Scientist: What are the two chains, and where do they meet?

Colleague: The target is an IDEAL domain-containing protein from Bacillales, and the binder is a nanobody.

Target sequence: MYDYVSVYSDQHYSKKIRTEVIEAFFVETLHFERTSRLKFSKMICGELVTAKGISANQNGNYAFDTLDDVKEINLIEIDIPQASTGQMEDEIEEIVYAIAKEFSWIVDLRE
Starting binder sequence: QVQLQESGGGLVQAGGSLRLSCAASGNISSIFRMGWYRQAPGKEREFVAAILRRRIASYADSVKGRFTISRDNAKNTVYLQMNSLKPEDTAVYYCASNGKDYWGQGTQVTVSS

Structure prediction before any mutation:
């Protein structure tokens, strides 16, 4: 089973943050590697954790198109490795918390 | 592989409180998030609350400010503190892990007027 955590700007997806700001935060503060525009990875407890920045519409929907032209985002998705451990999950929670705190964004845990 | 056992349900008057518990056992090393769903008779099961590991939680709008989810990882148990209960909170409450991969058998909560 594949799982992920979403962090988004607000109930209506109305506030956006510039791509450059998000990318700098992931690389400089969260210590992710930027693998392409708005896509990031980090080795945590021996597993590759990936994340992406997304420009979603007011309902939280988005197209799976190239991110080359995306200048602002309102949604971040963090993919959870299937072989996760308690320590890895604690580190992922700290990453999620840091994103939500930095941008005053909301974590969505409903599935 | 994972077993979830709810407890703490019962009958309570409107305005009252209950605390539900959900103990996880089995292959619990793979449990990332835990949560609560509920189902009233004749209705679809709906999301109530979920918690990641320690402090990040999400709530349905209908329960925000009244319900609090928490988790004790040493006991592999998640709790739902339900305050200011209303008759519309009457339902079977189900514990779930990793979204909807594993489900408990449910515990009945009945709120009388």

Residues are numbered straight along each chain, not by an antibody scheme. The target's site is an acidic helix face (E89, D90, E93, E94, with Y97), flanked by strand residues D3, Y4, V5 and I80 and the tail from W105 to E111. The structures are modelled, and every verdict on binding comes from a computed judgement of the interface, not a measurement.

Scientist: Trial 1 is S29→P/F32→Y/R53→Q, in the first and second binding loops. Helps, hurts, or neutral?

Colleague: Predicted to hurt. The binder's F32 lies against the target's V5, I80 and E89; Y32 keeps only E89. R53 forms salt bridges with E89 and D90, while Q53 manages a hydrogen bond to D90. P29, like S29, makes only light contact. A likely reason is that glutamine has no charge to offer the acidic helix, though the three replacements can't be separated.

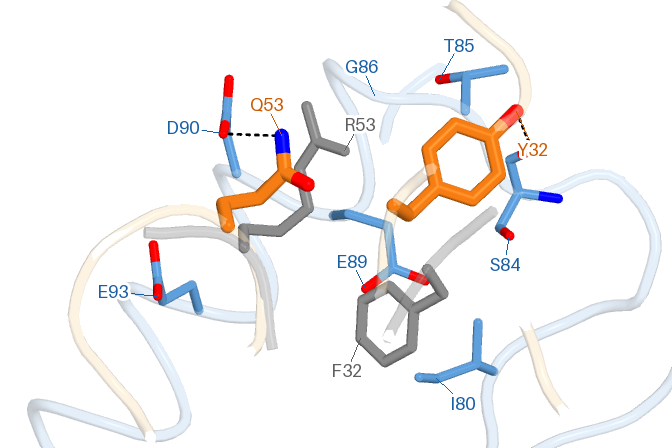
Close-up of F32→Y and R53→Q, old side chains gray, new ones orange, and target residues including I80, E89, D90 and E93 blue. Dashes in these pictures mark polar contacts in a single prediction; the text counts only contacts that most of the models share.

Scientist: Trial 2 is S29→L/R54→H, against the unchanged starting design. I need a binder at least as good as the current lead. Does this clear the bar?

Colleague: Yes, it's predicted to match it, so the lead stays put. R54, in the second loop, has a salt bridge to the target's D90; H54 replaces it with a hydrogen bond. The backbone hydrogen bond to E93 survives. L29 still only grazes the target. Histidine is polar enough to keep a link to D90, which may be why little changes.

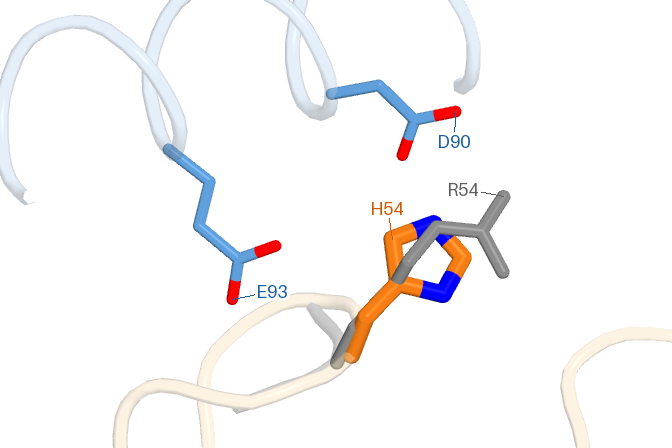
Close-up of R54→H with the target's D90 and E93.

Scientist: Trial 3 is A50→S/R55→I/D101→Y. Does it hurt or help binding to the target?

Colleague: It hurts, and by a large margin in the prediction. In the lead, A50 touches the target's L109, R55 pairs with E94 and lies against Y97, and D101 in the third loop touches M1. The variant has no reliably modelled placement, so its new contacts can't be read. Isoleucine can't form R55's charge pair, but nothing here shows which replacement does the damage.

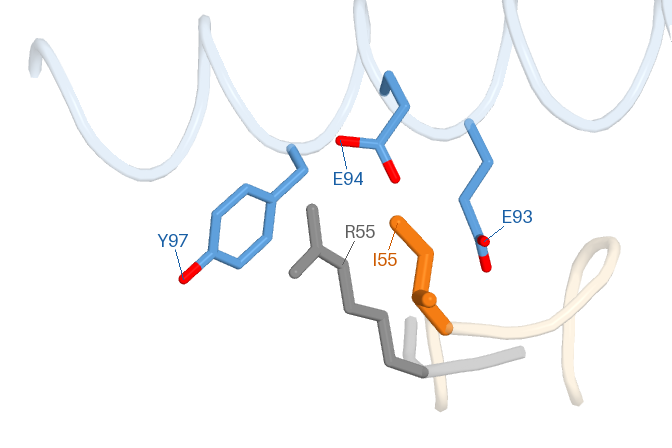
Close-up of R55→I, the variant laid onto the earlier design's pose, with the target's E93, E94 and Y97.

Scientist: Trial 4 is R54→S/K100→N. Is complex formation favoured or disfavoured?

Colleague: Disfavoured, the model predicts. R54 pairs with the target's D90, and K100, in the third loop, rests against E111. The variant's pose is too uncertain to list new contacts. Serine is small and uncharged, so it probably offers D90 little, but K100→N could be equally responsible.

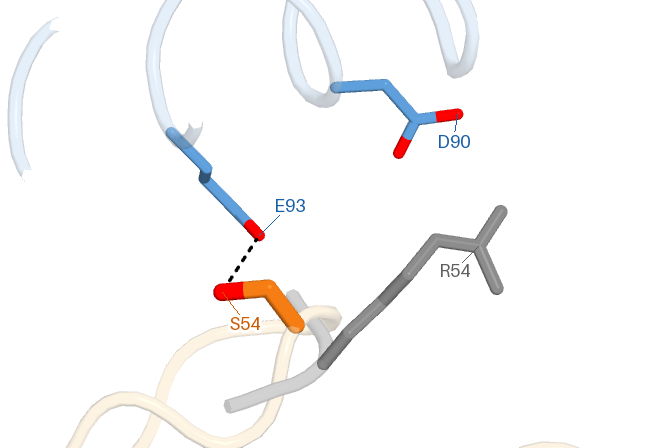
Close-up of R54→S with the target's D90 and E93.

Scientist: Trial 5 is R33→S/D101→S. Claim: this variant is a better binder than the current lead. Agree or disagree?

Colleague: Disagree; it's predicted to be about equal. That's notable, because R33 has a salt bridge to the target's D3 and side-chain hydrogen bonds to the backbone of Y4 and L109, and S33 holds none of them. S101 loses M1 as well. R55 gains a hydrogen bond to Y97, while S58 loses its hydrogen bonds to the tail. Perhaps R33's contacts are worth less than they look. The starting design remains the lead.

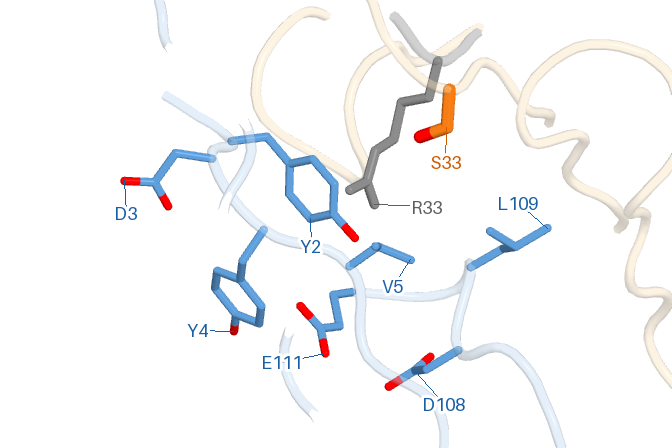
Close-up of R33→S with target residues including D3, Y4, D108, L109 and E111.

Scientist: Trial 6 is R55→G/I56→D, neighbours in the second loop. Helps, hurts, or neutral?

Colleague: Hurts badly, by prediction. R55 pairs with the target's E94, and I56 sits among V96, Y97 and V107, beside E93. No trustworthy pose emerges for the pair. The chemistry looks unfavourable: glycine has no side chain to reach with, and aspartate brings a negative charge towards a greasy patch next to an acid.

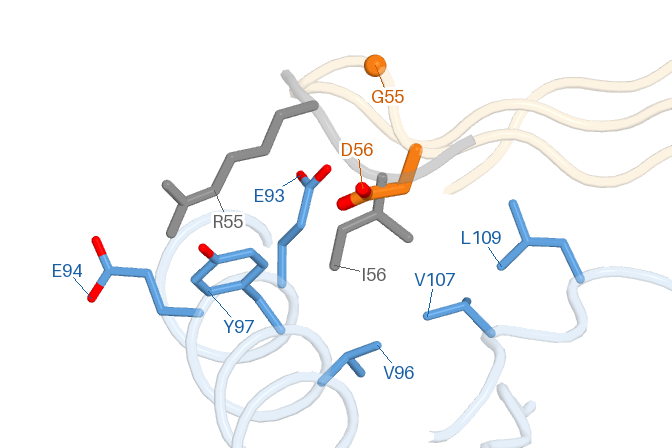
Close-up of R55→G and I56→D with target residues including E93, E94, Y97, V107 and L109.

Scientist: Trial 7 is R33→P/S58→G. Does it at least equal the current lead?

Colleague: No, it's predicted to fall far short. S58, at the end of the second loop, hydrogen-bonds through its side chain to the backbone of the target's V107 and L109; glycine can't. The model gives no dependable placement to compare. Since serine at 33 is tolerated, losing the arginine alone is a poor explanation. Proline's stiffness may matter, but S58→G is not ruled out.

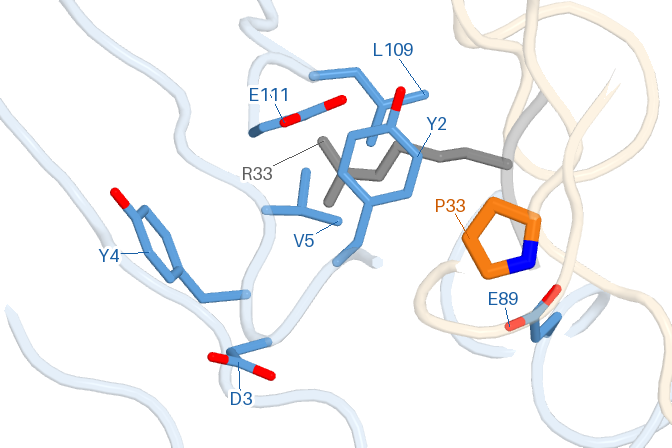
Close-up of R33→P with target residues including D3, Y4, E89, L109 and E111.

Scientist: Trial 8 is R54→L/G99→F. Does it hurt or help?

Colleague: It's predicted to help, and both replacements carry forward into a new lead. L54 gives up the salt bridge to the target's D90 but lies against D90, E93 and E94, keeping the backbone hydrogen bond to E93. In the third loop, G99 only skims E111, whereas F99 reaches D3. The added nonpolar bulk probably gives more contact, though the credit can't be divided.

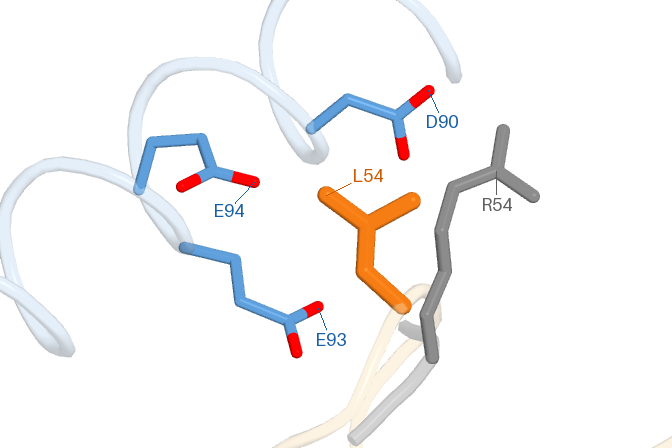
Close-up of R54→L with the target's D90, E93 and E94.

Scientist: Trial 9 is S58→D/D101→R, on that lead. Is complex formation favoured?

Colleague: Favoured, according to the prediction, and both are kept in the next lead. The contacts don't explain it well. D58 still touches the target's L109 but loses serine's hydrogen bond to the backbone of V107. R101 has no lasting contact. Elsewhere, F32 regains V5 while I56 loses V96.

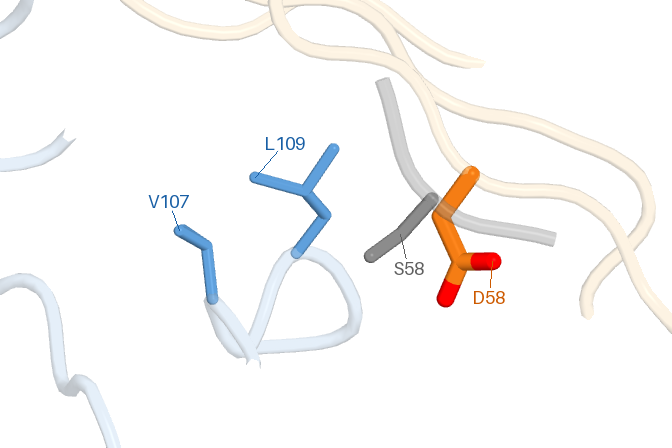
Close-up of S58→D with the target's V107 and L109.

Scientist: Trial 10 is R55→F/K100→G. Claim: it binds better than the current lead. Agree?

Colleague: Disagree; it's predicted to bind far worse. R55 still bridges to the target's E94 and lies against Y97, while K100 has no settled contact in this lead. The variant's pose isn't reliable. Phenylalanine can't replace the charge pair, but whether that or the glycine causes the collapse stays open.

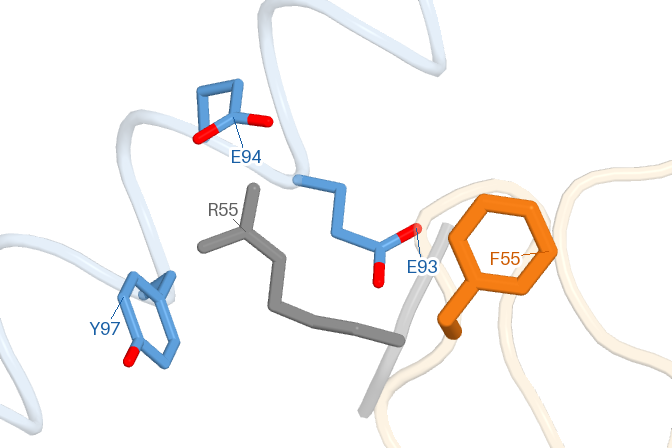
Close-up of R55→F, the variant laid onto the earlier design's pose, with the target's E93, E94 and Y97.

Scientist: Trial 11 is R53→F/N98→T. How does it rate?

Colleague: Hurts, with a large predicted loss. In this lead, R53 pairs with the target's D90, hydrogen-bonds to the backbone of G86 and lies along E89. N98 makes no steady contact. The new arrangement can't be modelled with confidence, but phenylalanine has no charge for D90, which is a plausible cause.

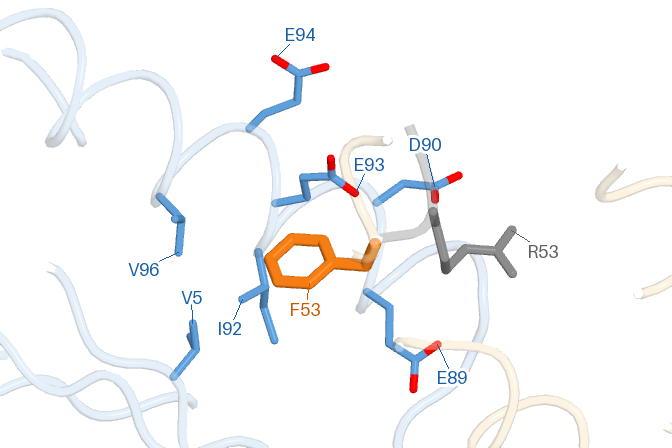
Close-up of R53→F, the variant laid onto the earlier design's pose, with target residues including E89, D90, E93 and E94.

Scientist: Trial 12 is R53→H/I56→L. Does it clear the bar set by the current lead?

Colleague: No, it's predicted to fall short. H53 keeps a hydrogen bond to the target's D90 but loses the salt bridge and the link to G86's backbone. L56 stays on E93 and Y97 but loses V107 and L109. New links from R33 and F99 to E111 don't seem to compensate. Weaker charge pairing at 53 may contribute, alongside the lost tail contacts.

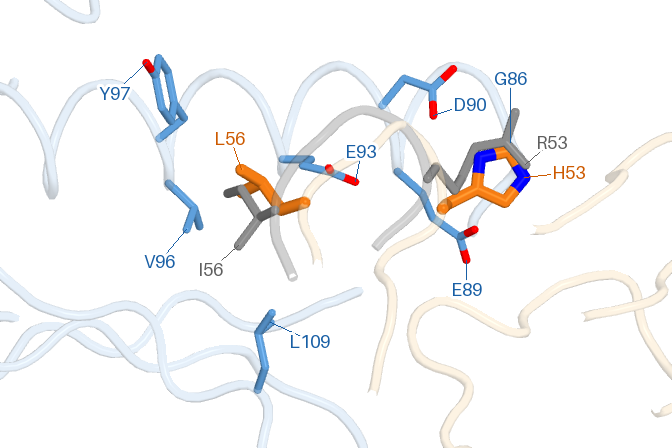
Close-up of R53→H and I56→L with target residues including G86, D90, E93, Y97 and L109.

Scientist: Trial 13 is I31→L/R55→F/I56→Y. Hurts or helps?

Colleague: Neither; the predicted binding is about the same, so none of the three is carried forward. F55 loses the salt bridge to the target's E94 but stays against E93, E94 and Y97. Y56 holds all of I56's contacts, and L31 still just brushes E89. Aromatic contact may offset the lost charge. So F55 isn't ruinous in every setting.

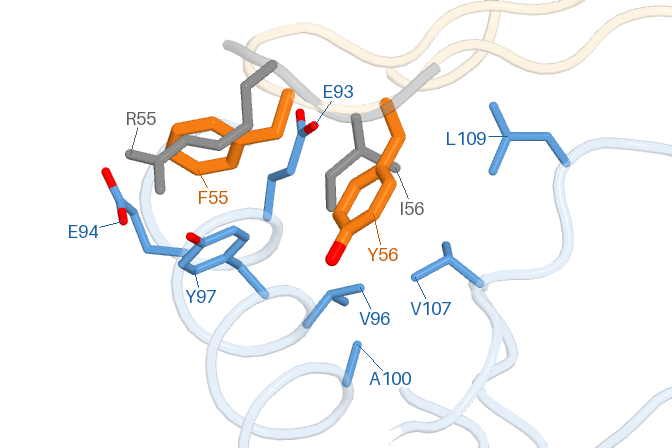
Close-up of R55→F and I56→Y with target residues including E93, E94, Y97, V107 and L109.

Scientist: Trial 14 is S29→N/R53→L/L54→H. Is formation favoured or disfavoured?

Colleague: Strongly disfavoured in the prediction. R53's pairing with the target's D90 is unavailable to leucine, and L54's nonpolar contact with D90, E93 and E94 is given up for a polar ring. The pose is unresolved, so blame can't be assigned, but the missing charge at 53 is a reasonable suspect.

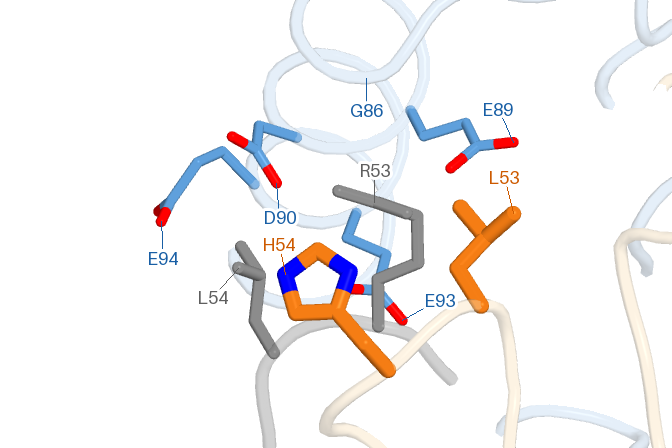
Close-up of R53→L and L54→H with the target's G86, E89, D90, E93 and E94.

Scientist: Trial 15 is F32→Y/A57→G/D58→F. Is it a better binder than the current lead?

Colleague: Disagree; it's predicted to be far worse. F32 touches the target's V5, I80, E89 and E93, D58 touches L109, and A57 barely meets L109. No firm pose exists for the variant. Tyrosine's extra polarity may suit the greasy V5 and I80 less well, but D58→F is an equally open explanation.

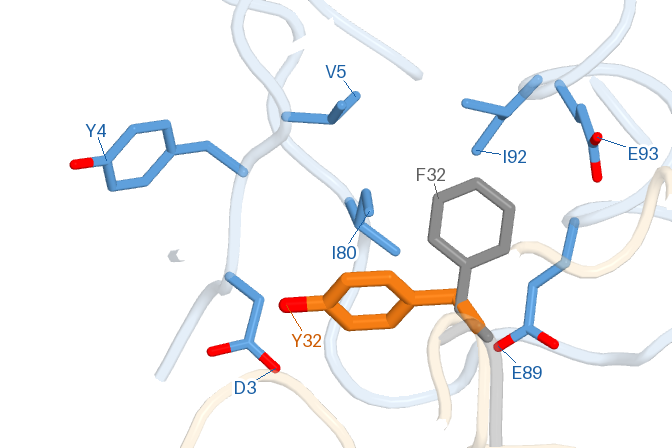
Close-up of F32→Y, the variant laid onto the earlier design's pose, with target residues including V5, I80, E89 and E93.

Scientist: Trial 16 is S29→H/N98→G. Helps, hurts, or neutral?

Colleague: Neutral, by prediction, and the lead is unchanged. H29 settles against the target's S84, where S29 made only light contact. Residue 98 has no steady contact before or after, and F32 loses V5. The small gain and small loss may cancel.

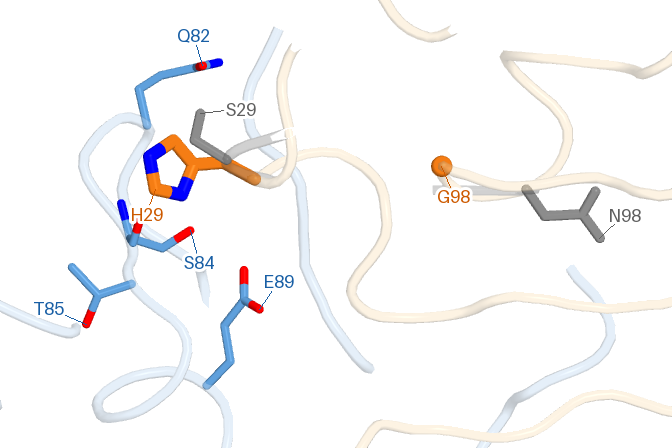
Close-up of S29→H and N98→G, the old binder laid onto the new pose, with the target's Q82, S84, T85 and E89.

Scientist: Trial 17 is F32→L/R33→T/F99→R. As good as the current lead?

Colleague: No, it's predicted to be worse. L32 keeps the target's V5, I80 and E89 but loses E93. T33 only grazes L109, without R33's hydrogen bond to its backbone. R99 gains a salt bridge to D108 and a hydrogen bond to Y4, but loses F99's contact with V5. The new charge pair evidently doesn't rescue the trio; losing two aromatic rings may be why.

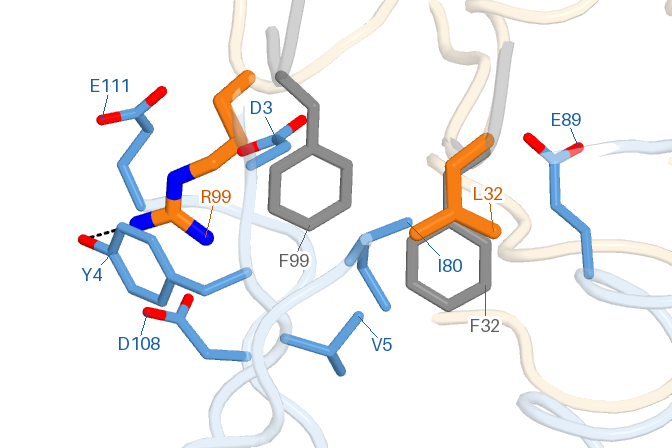
Close-up of F32→L and F99→R, the old binder laid onto the new pose, with target residues including Y4, V5, I80, E89 and D108.

Scientist: Trial 18 is I31→L/R33→I/I56→Y. Hurts or helps?

Colleague: Helps, the model predicts, and all three join the lead. Y56 keeps its backbone hydrogen bond to the target's E93 and its contact with Y97, V107 and L109, and its side chain adds a hydrogen bond to V107's backbone. I33 barely meets L109, L31 still grazes E89, and F99 now reaches I80. Tyrosine combines an aromatic ring with a polar group, which probably suits this spot. Trial 13 had the same L31 and Y56, so the difference lies in keeping R55, changing R33, or both.

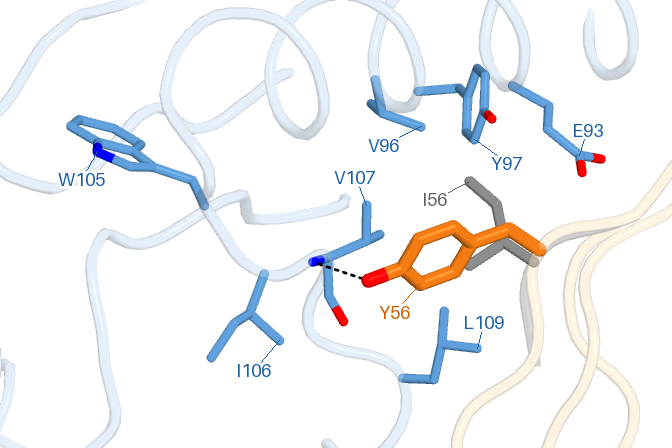
Close-up of I56→Y with target residues including E93, Y97, V107 and L109.

Scientist: Trial 19 is F32→N/I33→V. Favoured or disfavoured?

Colleague: Disfavoured, by a wide predicted margin. N32 only brushes the target's E89, losing V5 and I80. V33 actually gains contact with L109. F99 loses D3 and Y4, and D58 loses L109. Asparagine is small and polar, a poor match for V5 and I80, so F32→N is the likelier culprit, though not isolated.

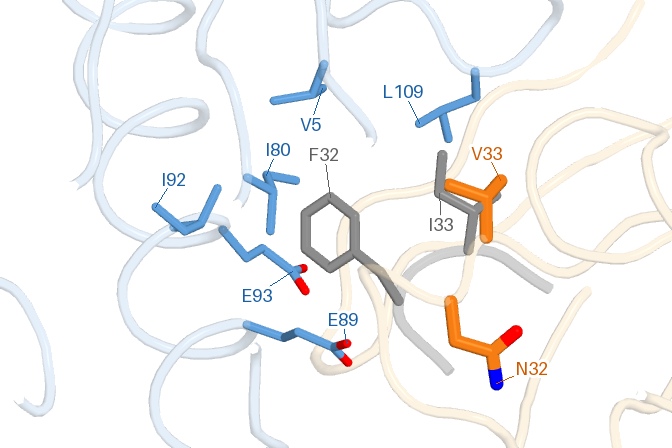
Close-up of F32→N and I33→V with target residues including V5, I80, E89 and L109.

Scientist: So which design finishes as the best?

Colleague: The trial 18 design, predicted to be far better than the start. It carries I31→L, R33→I, R54→L, I56→Y, S58→D, G99→F and D101→R.

Final binder sequence: QVQLQESGGGLVQAGGSLRLSCAASGNISSLFIMGWYRQAPGKEREFVAAILRLRYADYADSVKGRFTISRDNAKNTVYLQMNSLKPEDTAVYYCASNFKRYWGQGTQVTVSS

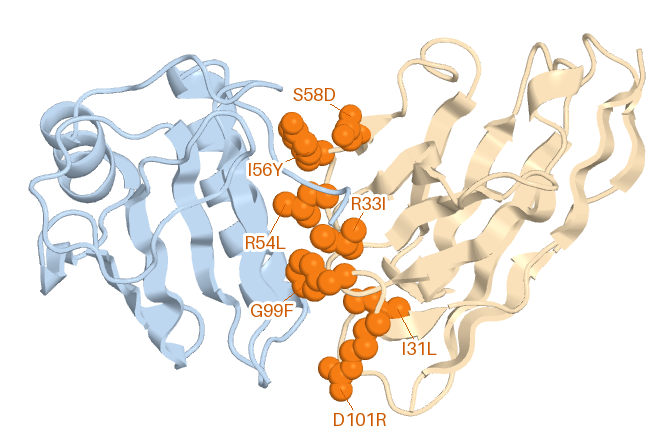
The whole final complex, target pale blue and binder pale orange, with the side chains that differ from the start as orange spheres.

Scientist: What does this target want from a binder?

Colleague: The predictions favor a positive charge at 53, facing the target's D90 and E89. Glutamine, histidine, phenylalanine and leucine all appear there in losing sets, though always with partners. They also favor phenylalanine at 32, against V5 and I80: tyrosine, leucine and asparagine all sit in losing sets.

At 56, favor a large side chain that can cover Y97, V107 and L109. Tyrosine appears in a neutral set and a winning one, while aspartate and leucine appear in losing ones. At 54, leucine is in a winning pair; histidine once matched arginine, but serine came with a loss. Phenylalanine at 99 also arrived with a gain, and arginine there with a loss.

Scientist: And the less certain positions?

Colleague: Keep R55 for E94, although phenylalanine was tolerated once. Keep K100 too, since both sets that changed it lost. Aspartate at 58 is in the best design, where it pairs with the target's R110; glycine and phenylalanine fell in losing sets. Position 33 doesn't need arginine: serine was neutral and isoleucine came with a gain, but proline, threonine and valine sat in losing sets.

Avoid putting an acid at 56 beside E93, polar side chains at 32, or uncharged ones at 53. Positions 29, 31 and 98 touch the target lightly or not at all, so they look like weak levers. Because every trial combined replacements, these are leanings, and single replacements would test them best.